Reshaping a nanobody against TusB

The starting design is a nanobody set against a helix and a neighbouring strand of Photobacterium TusB, a sulfurtransferase complex subunit. All structures here, and all gains, losses and ties, are computed estimates rather than measurements.

Target: MLHIFTRSPFQSQAFSDAAAIISKNDSILLIQDAVIAATVEKSPIFQFHDAGVKIYLLAEDIVARGLQGKLRVDVNVVDYKGFVGLTVDNEAQMKWA

Starting binder: QVQLQESGGGLEQPGGSLRLSCATSGVIFGIFYIGWYRQAPGKQRELVATFWSDGITNYADFVEGRFTISRDNAKNTVYLQMNGLRPEDTAVYYCHANLMVDDSGFYNNYWGQGTQVTVSS

Predicted complex (target, then binder):
């Protein structure tokens, strides 16, 4: 399962809500304002990263927000081609708003 | 039941043009994106172009500005305008969409059966 997040952890409880559902075999993709979650010290995504969940970020949303070089978690940065690939490689996606 | 139907393939000369169409049918609650892949004999399937629900478009590097993806929102139809065709563009072109087909919040992948594009050498 691919879980797609679109909102900042400062604007949404989606990461907390998803914590009960996301398993170690799932993947996470951060797009839009959700990419901010990878740039903060006490990010809610650390629990998923520590559990071995694969975490991806859309490069264009990092660039659009001036966040290059500010990532605090070892995550996989993808472009739009990689984004499409993730949705193809996973049988289903859930989009958290 | 959602179905994707491609049309517009055929035989063309180098430098010529074709317009591919992908019509979607069935009940659709949401569209994440619709786009095109291609697969030449003996090669892996490769992404050509994507039209996102917010209007963003993306193209593979090999397109080099020759193809344009567009959508007719009234008809749920996506087009691939292919100009400057080259022999290396010869492939089966597949419509691909990531769609929510019920009110569940889940998106899934849907594929057409493909349309042959042949550019003479």
């Amino acid at each position: 399962m691919l879980h797609i997040f679109t909102r900042s952890p400062f604007q949404s409880q989606a990461f907390s809500d998803a914590a009960a559902i996301i398993s170690k075999n799932d993947s996470i993709l951060l797009i839009q304002d959700a990419v901010i979650a990878a740039t903060v010290e006490k990010s809610p995504i650390f629990q998923f990263h520590d559990a071995g969940v694969k975490i991806y970020l859309l490069a264009e949303d990092i660039v659009a927000r001036g966040l290059q070089g500010k990532l605090r978690v070892d995550v996989n940065v993808v472009d739009y081609k990689g984004f499409v690939g993730l949705t193809v490689d996973n049988e289903a996606q859930m989009k958290w708003a | 039941q959602v179905q994707l139907q491609e049309s517009g393939g055929g035989l063309e000369q180098p430098g010529g043009s074709l317009r591919l169409s992908c019509a979607t049918s069935g009940v659709i609650f949401g569209i994440f994106y619709i786009g095109w892949y291609r697969q030449a004999p003996g090669k892996q399937r490769e992404l050509v172009a994507t039209f996102w629900s917010d209007g963003i478009t993306n193209y593979a590097d090999f397109v080099e500005g020759r193809f344009t993806i567009s959508r007719d929102n009234a008809k749920n139809t996506v087009y691939l305008q292919m100009n400057g065709l080259r022999p290396e563009d010869t492939a089966v072109y597949y419509c691909h969409a990531n769609l929510m087909v019920d009110d569940s919040g889940f998106y899934n992948n849907y594929w057409g059966q493909g349309t042959q594009v042949t550019v003479s050498s």

Numbering is sequential along each chain, not by an antibody scheme. The binder's CDR1, CDR2 and framework cover the target's helix at Tyr80, Lys81, Phe83, Val84, Thr87 and Val88, while CDR3 runs beside its strand from Gln93 to Lys95. Each trial alters the binder and is judged against the best design so far.

Problem 1. Would alanine in place of Tyr33, in CDR1, hurt the binder's predicted grip?

Solution. Yes, binding is predicted to weaken. The tyrosine lies against the target's Val84 and Thr87 and hydrogen-bonds to Thr87, whereas alanine keeps no stable contact. The binder shifts, bringing its Asn109 against the target's Asp74, which suggests that the tyrosine helps hold it in position.

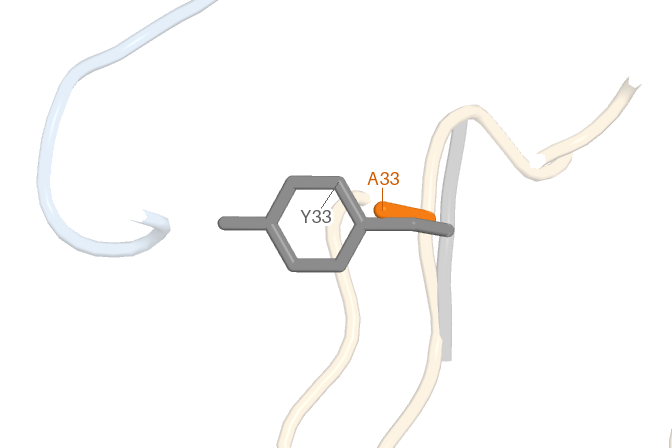
Alanine in place of Tyr33, with the old binder overlaid on the new pose; old side chains are gray, new ones orange and target residues blue, though none is near enough to draw here. Only one of the repeated predictions is pictured each time, with dashes for its possible hydrogen bonds; the text follows the consensus of the predictions, so the two can differ.

Problem 2. Would threonine in place of Tyr107, in CDR3, bind better or worse?

Solution. Neither; predicted binding is about the same. The backbone hydrogen bond to the target's Gln93 survives. Packing on Lys95 is lost, but threonine adds a hydrogen bond to Gln93, and the binder's Gly105 pairs with the Lys95 backbone. These changes may cancel, and the starting design stays.

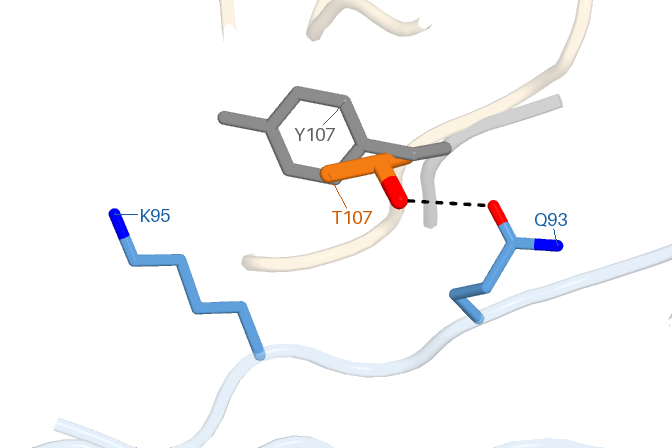
Threonine in place of Tyr107, with target Gln93 and Lys95.

Problem 3. With tyrosine in place of His96 and glutamine in place of Asn109, both in CDR3, does the binder hold more tightly?

Solution. No; modelled binding is weaker. His96 only grazes the target's Val84 and Val88, while Asn109 hydrogen-bonds to its Thr87 backbone. In the variant the binder moves: tyrosine brushes the target's Asp74 and Val75, and glutamine rests on both, bonding to the Asp74 backbone. The larger side chains may not fit the original site, but neither can be blamed alone.

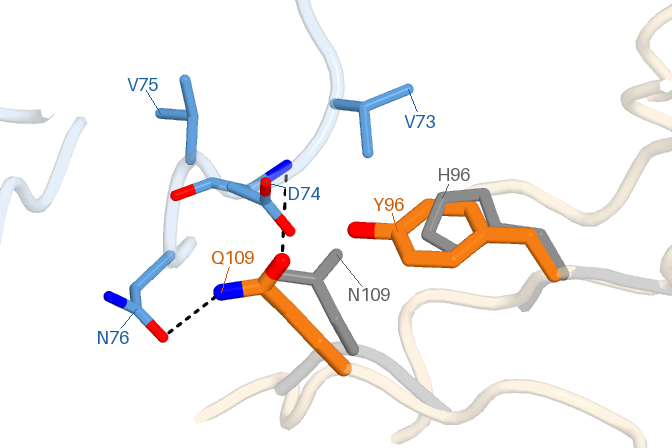
Tyrosine in place of His96 and glutamine in place of Asn109, with the old binder overlaid on the new pose, near target Asp74 and Val75.

Problem 4. Should I expect serine in place of Gly105, in CDR3, to boost binding?

Solution. Yes, a boost is predicted, and serine is carried forward. Glycine only skims the target's strand, whereas serine forms a backbone hydrogen bond with Lys95. Glycine makes that bond too in trial 2, so serine, being less flexible, may simply steady the pairing.

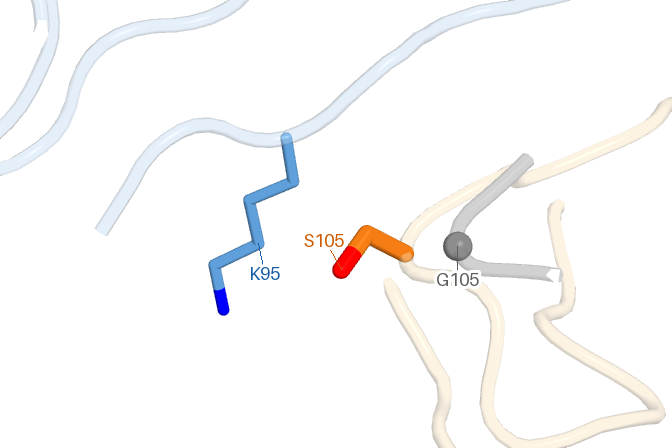
Serine in place of Gly105, with target Lys95.

Problem 5. For tighter binding, is it worth making the variant with asparagine in place of Phe32, in CDR1, and glycine in place of Ser105?

Solution. No, it is predicted to bind worse. The phenylalanine's packing on the target's Ile4, Phe83 and Lys95 gives way to a hydrogen bond with Lys95. Glycine keeps the backbone bond at 105 but undoes the previous substitution, so the decline cannot be pinned on asparagine.

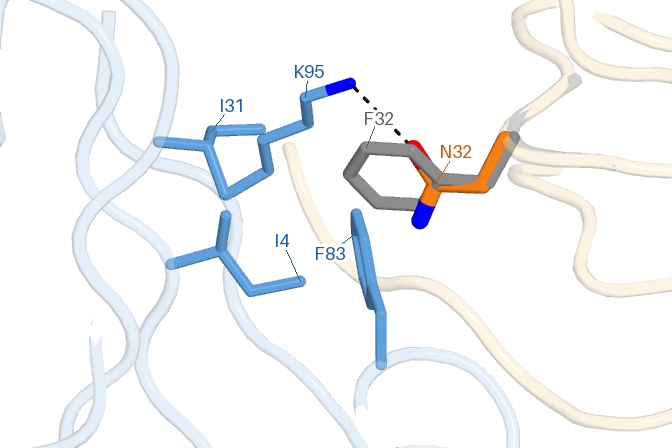
Asparagine in place of Phe32, with target Ile4, Ile31, Phe83 and Lys95.

Problem 6. True or false: tryptophan in place of Asn58, in CDR2, with leucine in place of Tyr107, would raise affinity.

Solution. True, computed affinity rises, and both are kept. Asparagine rests on the target's Tyr80, while the broad tryptophan ring also reaches Lys81. Leucine preserves the backbone bond to Gln93 and the packing on Lys95, and now leans on Gln93 too. The binder's Phe32 also meets the target's Ile31, and Ser105 meets Met94. More buried surface plausibly explains the gain, though the credit cannot be divided.

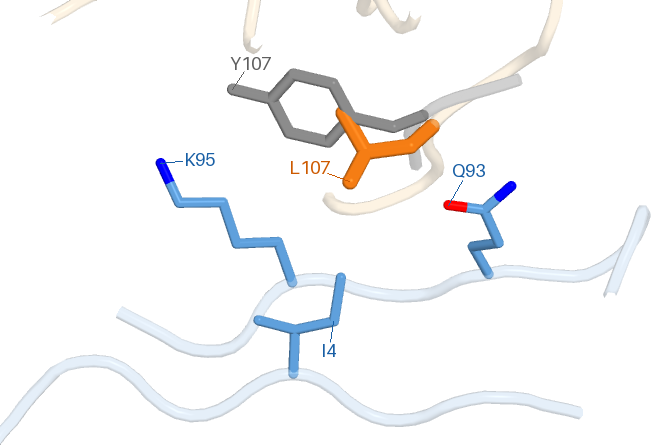
Leucine in place of Tyr107, with target Ile4, Gln93 and Lys95.

Problem 7. Would isoleucine in place of Tyr33 loosen the binder's grip?

Solution. Yes, predicted binding falls sharply. Isoleucine only grazes the target's Phe83 and Thr87, and the hydrogen bond is gone. New packing by the binder's Thr50 on Val84 and His96 on Val88 does not compensate. A nonpolar side chain alone seems insufficient here.

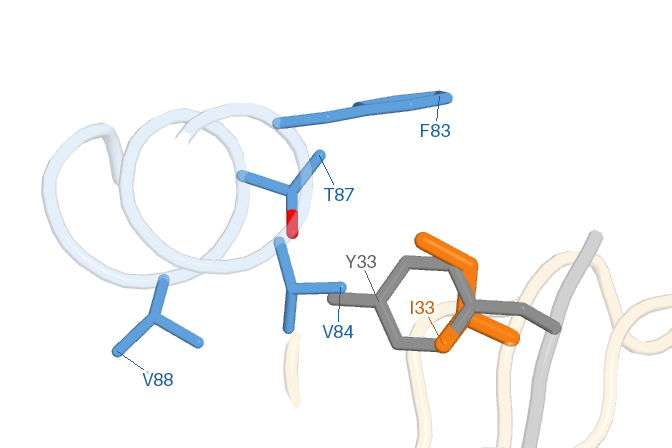
Isoleucine in place of Tyr33, with target Phe83, Val84, Thr87 and Val88.

Problem 8. Would threonine in place of Asn109 bind better or worse?

Solution. Worse, by prediction. Threonine retains the hydrogen bond to the target's Thr87 backbone and adds packing on Val88, so the contacts do not explain the loss.

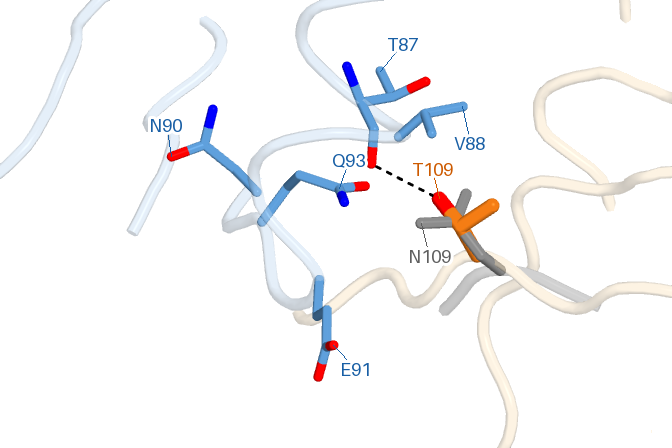
Threonine in place of Asn109, with target Thr87, Val88 and Gln93.

Problem 9. Does aspartate in place of Leu107 make the binder hold more tightly?

Solution. No; computed binding is weaker. Leucine's packing and backbone bond on the target's strand vanish, and aspartate sits near the target's Glu91, also negative. The binder's Ser105 loses its bond to Lys95, Phe106 leaves Met94, and Tyr33 no longer packs on Thr87. Repulsion probably unsettles the loop, outweighing new packing by its His96, Asn98 and Met100.

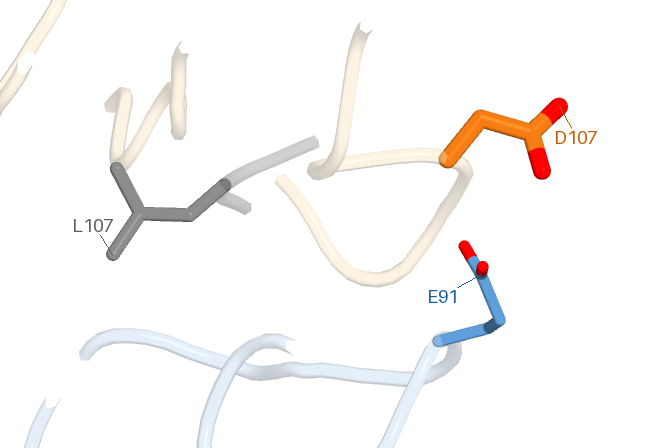
Aspartate in place of Leu107, with the old binder overlaid on the new pose, near target Glu91.

Problem 10. Should I expect tyrosine in place of Phe106, in CDR3, to strengthen binding?

Solution. No, expect little change, so phenylalanine stays. It rests on the target's Met94, whereas tyrosine only brushes Met1 and Gln93. That particular packing seems to contribute little.

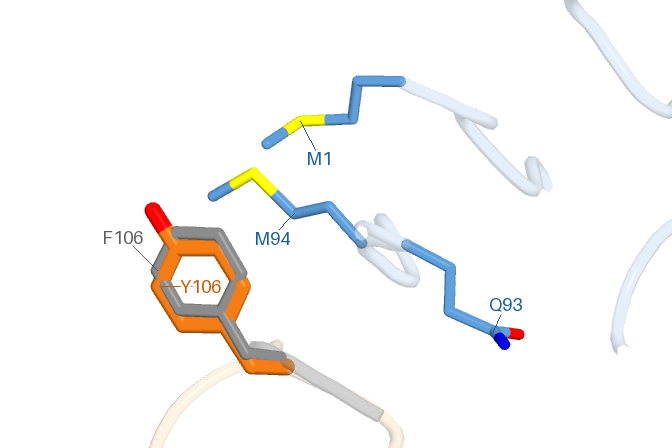
Tyrosine in place of Phe106, with target Met1, Gln93 and Met94.

Problem 11. Is asparagine in place of Phe32, on its own, worth making for tighter binding?

Solution. Yes, binding is predicted to improve, and this becomes the best design so far. Packing on the target's Ile31, Phe83 and Lys95 dwindles to light touches on Phe83 and Thr87, but the binder's His96 now packs on Val88 and Asn98 on Thr87. Removing the ring may let CDR3 settle against the helix. Unlike trial 5, this variant has Trp58, Ser105 and Leu107, so the benefit may depend on that setting.

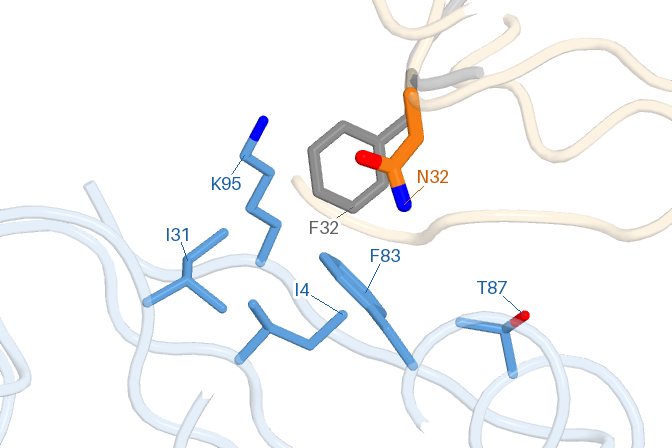
Asparagine in place of Phe32, with target Ile31, Phe83, Thr87 and Lys95.

Problem 12. True or false: glutamate in place of Tyr33, with aspartate in place of Ser105, would raise affinity.

Solution. False; predicted affinity drops steeply, and no reliable binding arrangement emerges. The pair removes tyrosine from the target's Val84 and Thr87 and serine from Met94 and Lys95. Burying charge at these sites could be costly, though the separate effects are unknown.

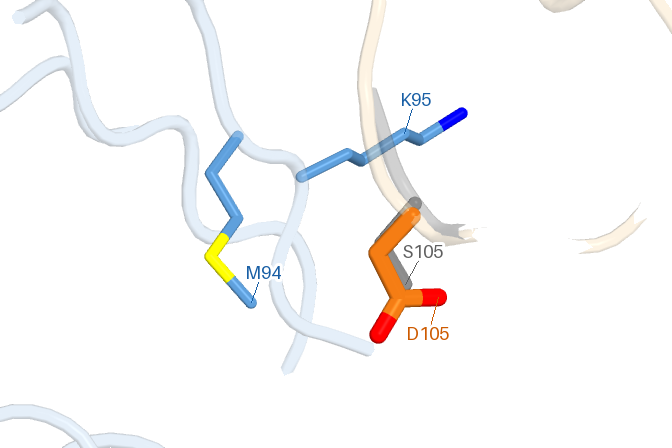
Aspartate in place of Ser105, with target Met94 and Lys95.

Problem 13. With Asn32 now present, would isoleucine in place of Tyr33 hurt binding?

Solution. Yes, the predicted loss is again large. Isoleucine packs on the target's Phe83 and Val84 this time, but lacks tyrosine's packing and hydrogen bond at Thr87. The ring's reach and its hydroxyl may both matter.

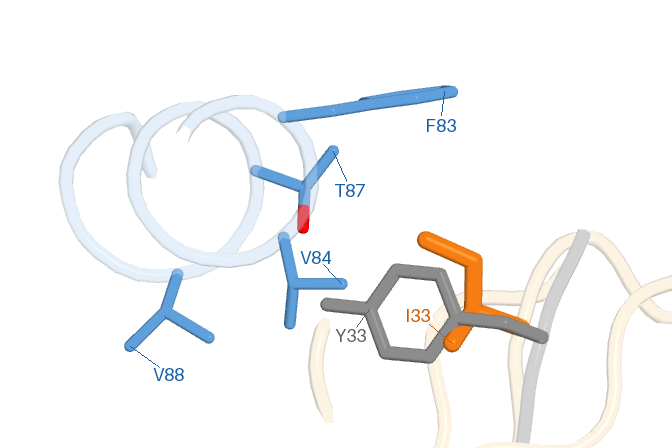
Isoleucine in place of Tyr33, with target Phe83, Val84, Thr87 and Val88.

Problem 14. Would threonine in place of Ile56, in CDR2, with glycine in place of Ser105, bind better or worse?

Solution. Neither; modelled binding is about level, and the pair is not kept. Threonine rests on the target's Tyr80 as isoleucine does. Glycine gives up packing on Met94 but keeps the Lys95 backbone bond, while the binder's Phe106 reaches Met1. Serine thus appears dispensable in this combination.

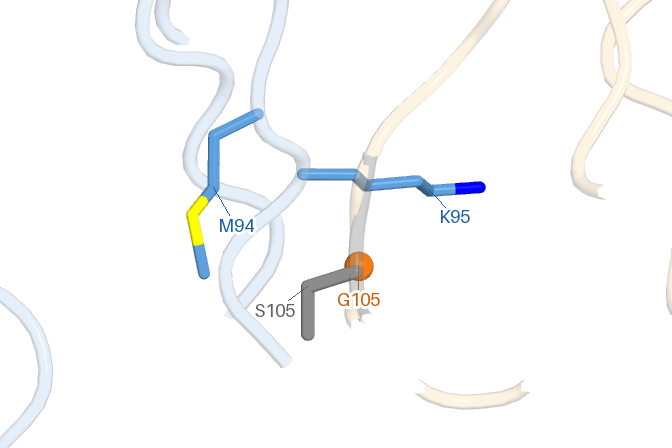
Glycine in place of Ser105, with target Met94 and Lys95.

Problem 15. Does aspartate in place of Trp58 give a tighter hold?

Solution. No; predicted binding is far weaker, and the binder cannot be placed with confidence. A small charged group cannot cover the target's Tyr80 and Lys81 as tryptophan does. Since the similarly sized asparagine serves in the starting design, charge probably matters too, perhaps through the target's nearby Asp79.

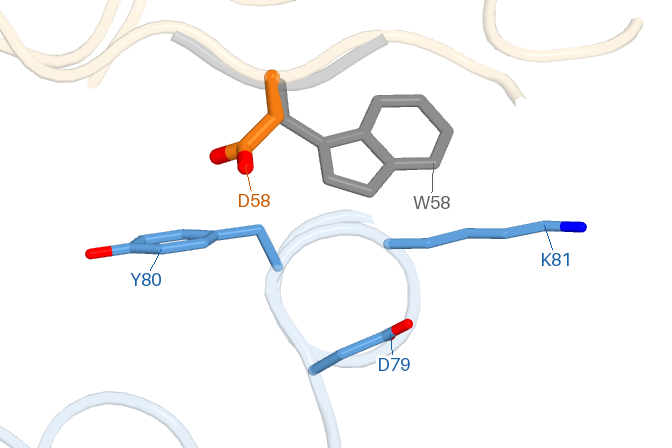
Aspartate in place of Trp58, overlaid on the earlier design's pose, with target Asp79, Tyr80 and Lys81.

Problem 16. Should I expect a boost from isoleucine in place of Tyr33 with tyrosine in place of Phe106?

Solution. No, expect a large decline. Isoleucine again sits on the target's Phe83 and Val84 without bonding to Thr87, and the binder's Ile56 leaves Tyr80. Tyr106 keeps the Met94 packing and adds Met1. Trials 10 and 13 point to isoleucine as the main cause.

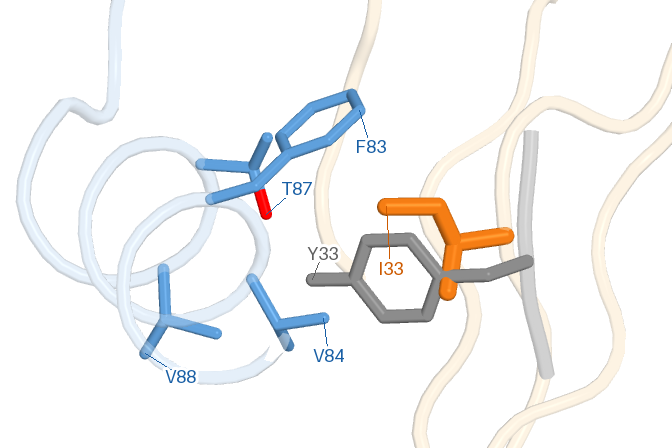
Isoleucine in place of Tyr33, with target Phe83, Val84, Thr87 and Val88.

Problem 17. For tighter binding, is leucine in place of Thr50, in CDR2, with alanine in place of Ser105, worth making?

Solution. No, it is predicted to bind far worse. Leucine packs on the target's Val84, which threonine only grazes. Alanine keeps the Lys95 backbone bond but loses Met94, as glycine does in trial 14. Crowding by leucine is possible, but the contacts do not explain so large a fall, and neither substitution is tested alone.

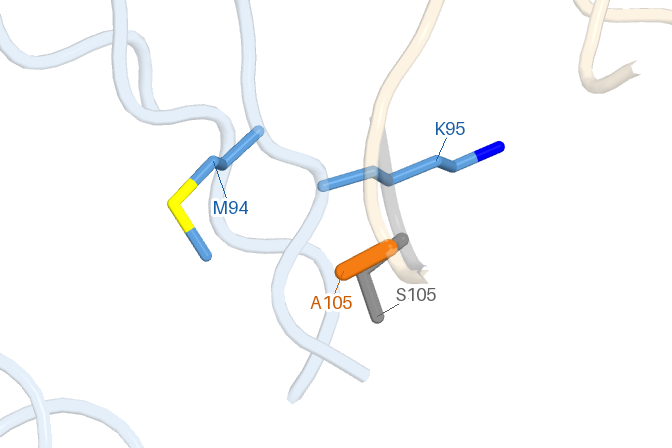
Alanine in place of Ser105, with target Met94 and Lys95.

Problem 18. True or false: isoleucine in place of His96 would raise affinity.

Solution. False; computed affinity stays about level, so histidine remains. Isoleucine touches the target's Val88 more lightly, while the binder's framework Tyr37 now packs there, perhaps making up the difference.

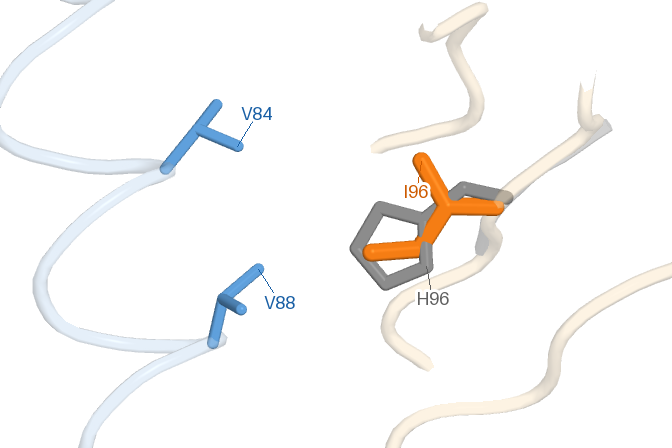
Isoleucine in place of His96, with target Val84 and Val88.

The overall best is the design from trial 11, carrying Asn32, Trp58, Ser105 and Leu107. It is predicted to bind far better than the starting design, with a confidently modelled interface.

Final binder: QVQLQESGGGLEQPGGSLRLSCATSGVIFGINYIGWYRQAPGKQRELVATFWSDGITWYADFVEGRFTISRDNAKNTVYLQMNGLRPEDTAVYYCHANLMVDDSSFLNNYWGQGTQVTVSS

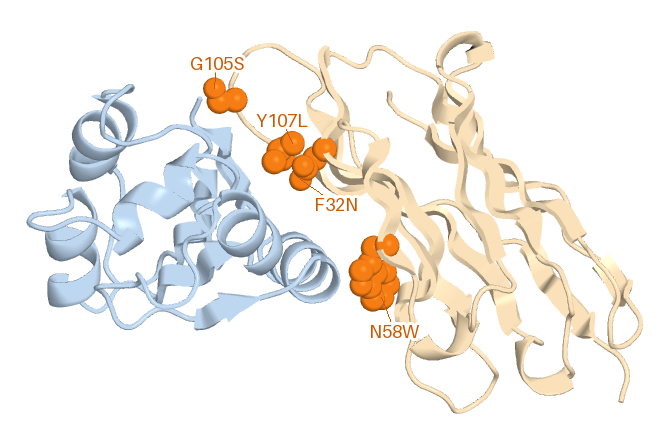
The whole final complex, with the target pale blue, the binder pale orange and side chains that differ from the start as orange spheres.

Against the target's helix, the predictions favor aromatic cover with well-placed hydrogen bonds. The clearest preference is for the binder's Tyr33, lying on Val84 and bonding to Thr87. Tryptophan suits position 58, over Tyr80 and Lys81, while the binder's Tyr37, Leu47, Trp52 and Trp111, never varied, complete the cover. Asparagine is preferred at 109, by the Thr87 backbone, and also at 32 once the other retained substitutions are present.

Along the target's strand, the predictions favor backbone pairing: a small residue, preferably serine, at binder position 105 opposite Lys95, and an uncharged one such as leucine at 107 opposite Gln93. Positions 56, 96 and 106 tolerate some change. The things to avoid are replacing Tyr33, putting negative charge at 58 or 107, and, less certainly, adding bulk at 50 or at 96 and 109 together.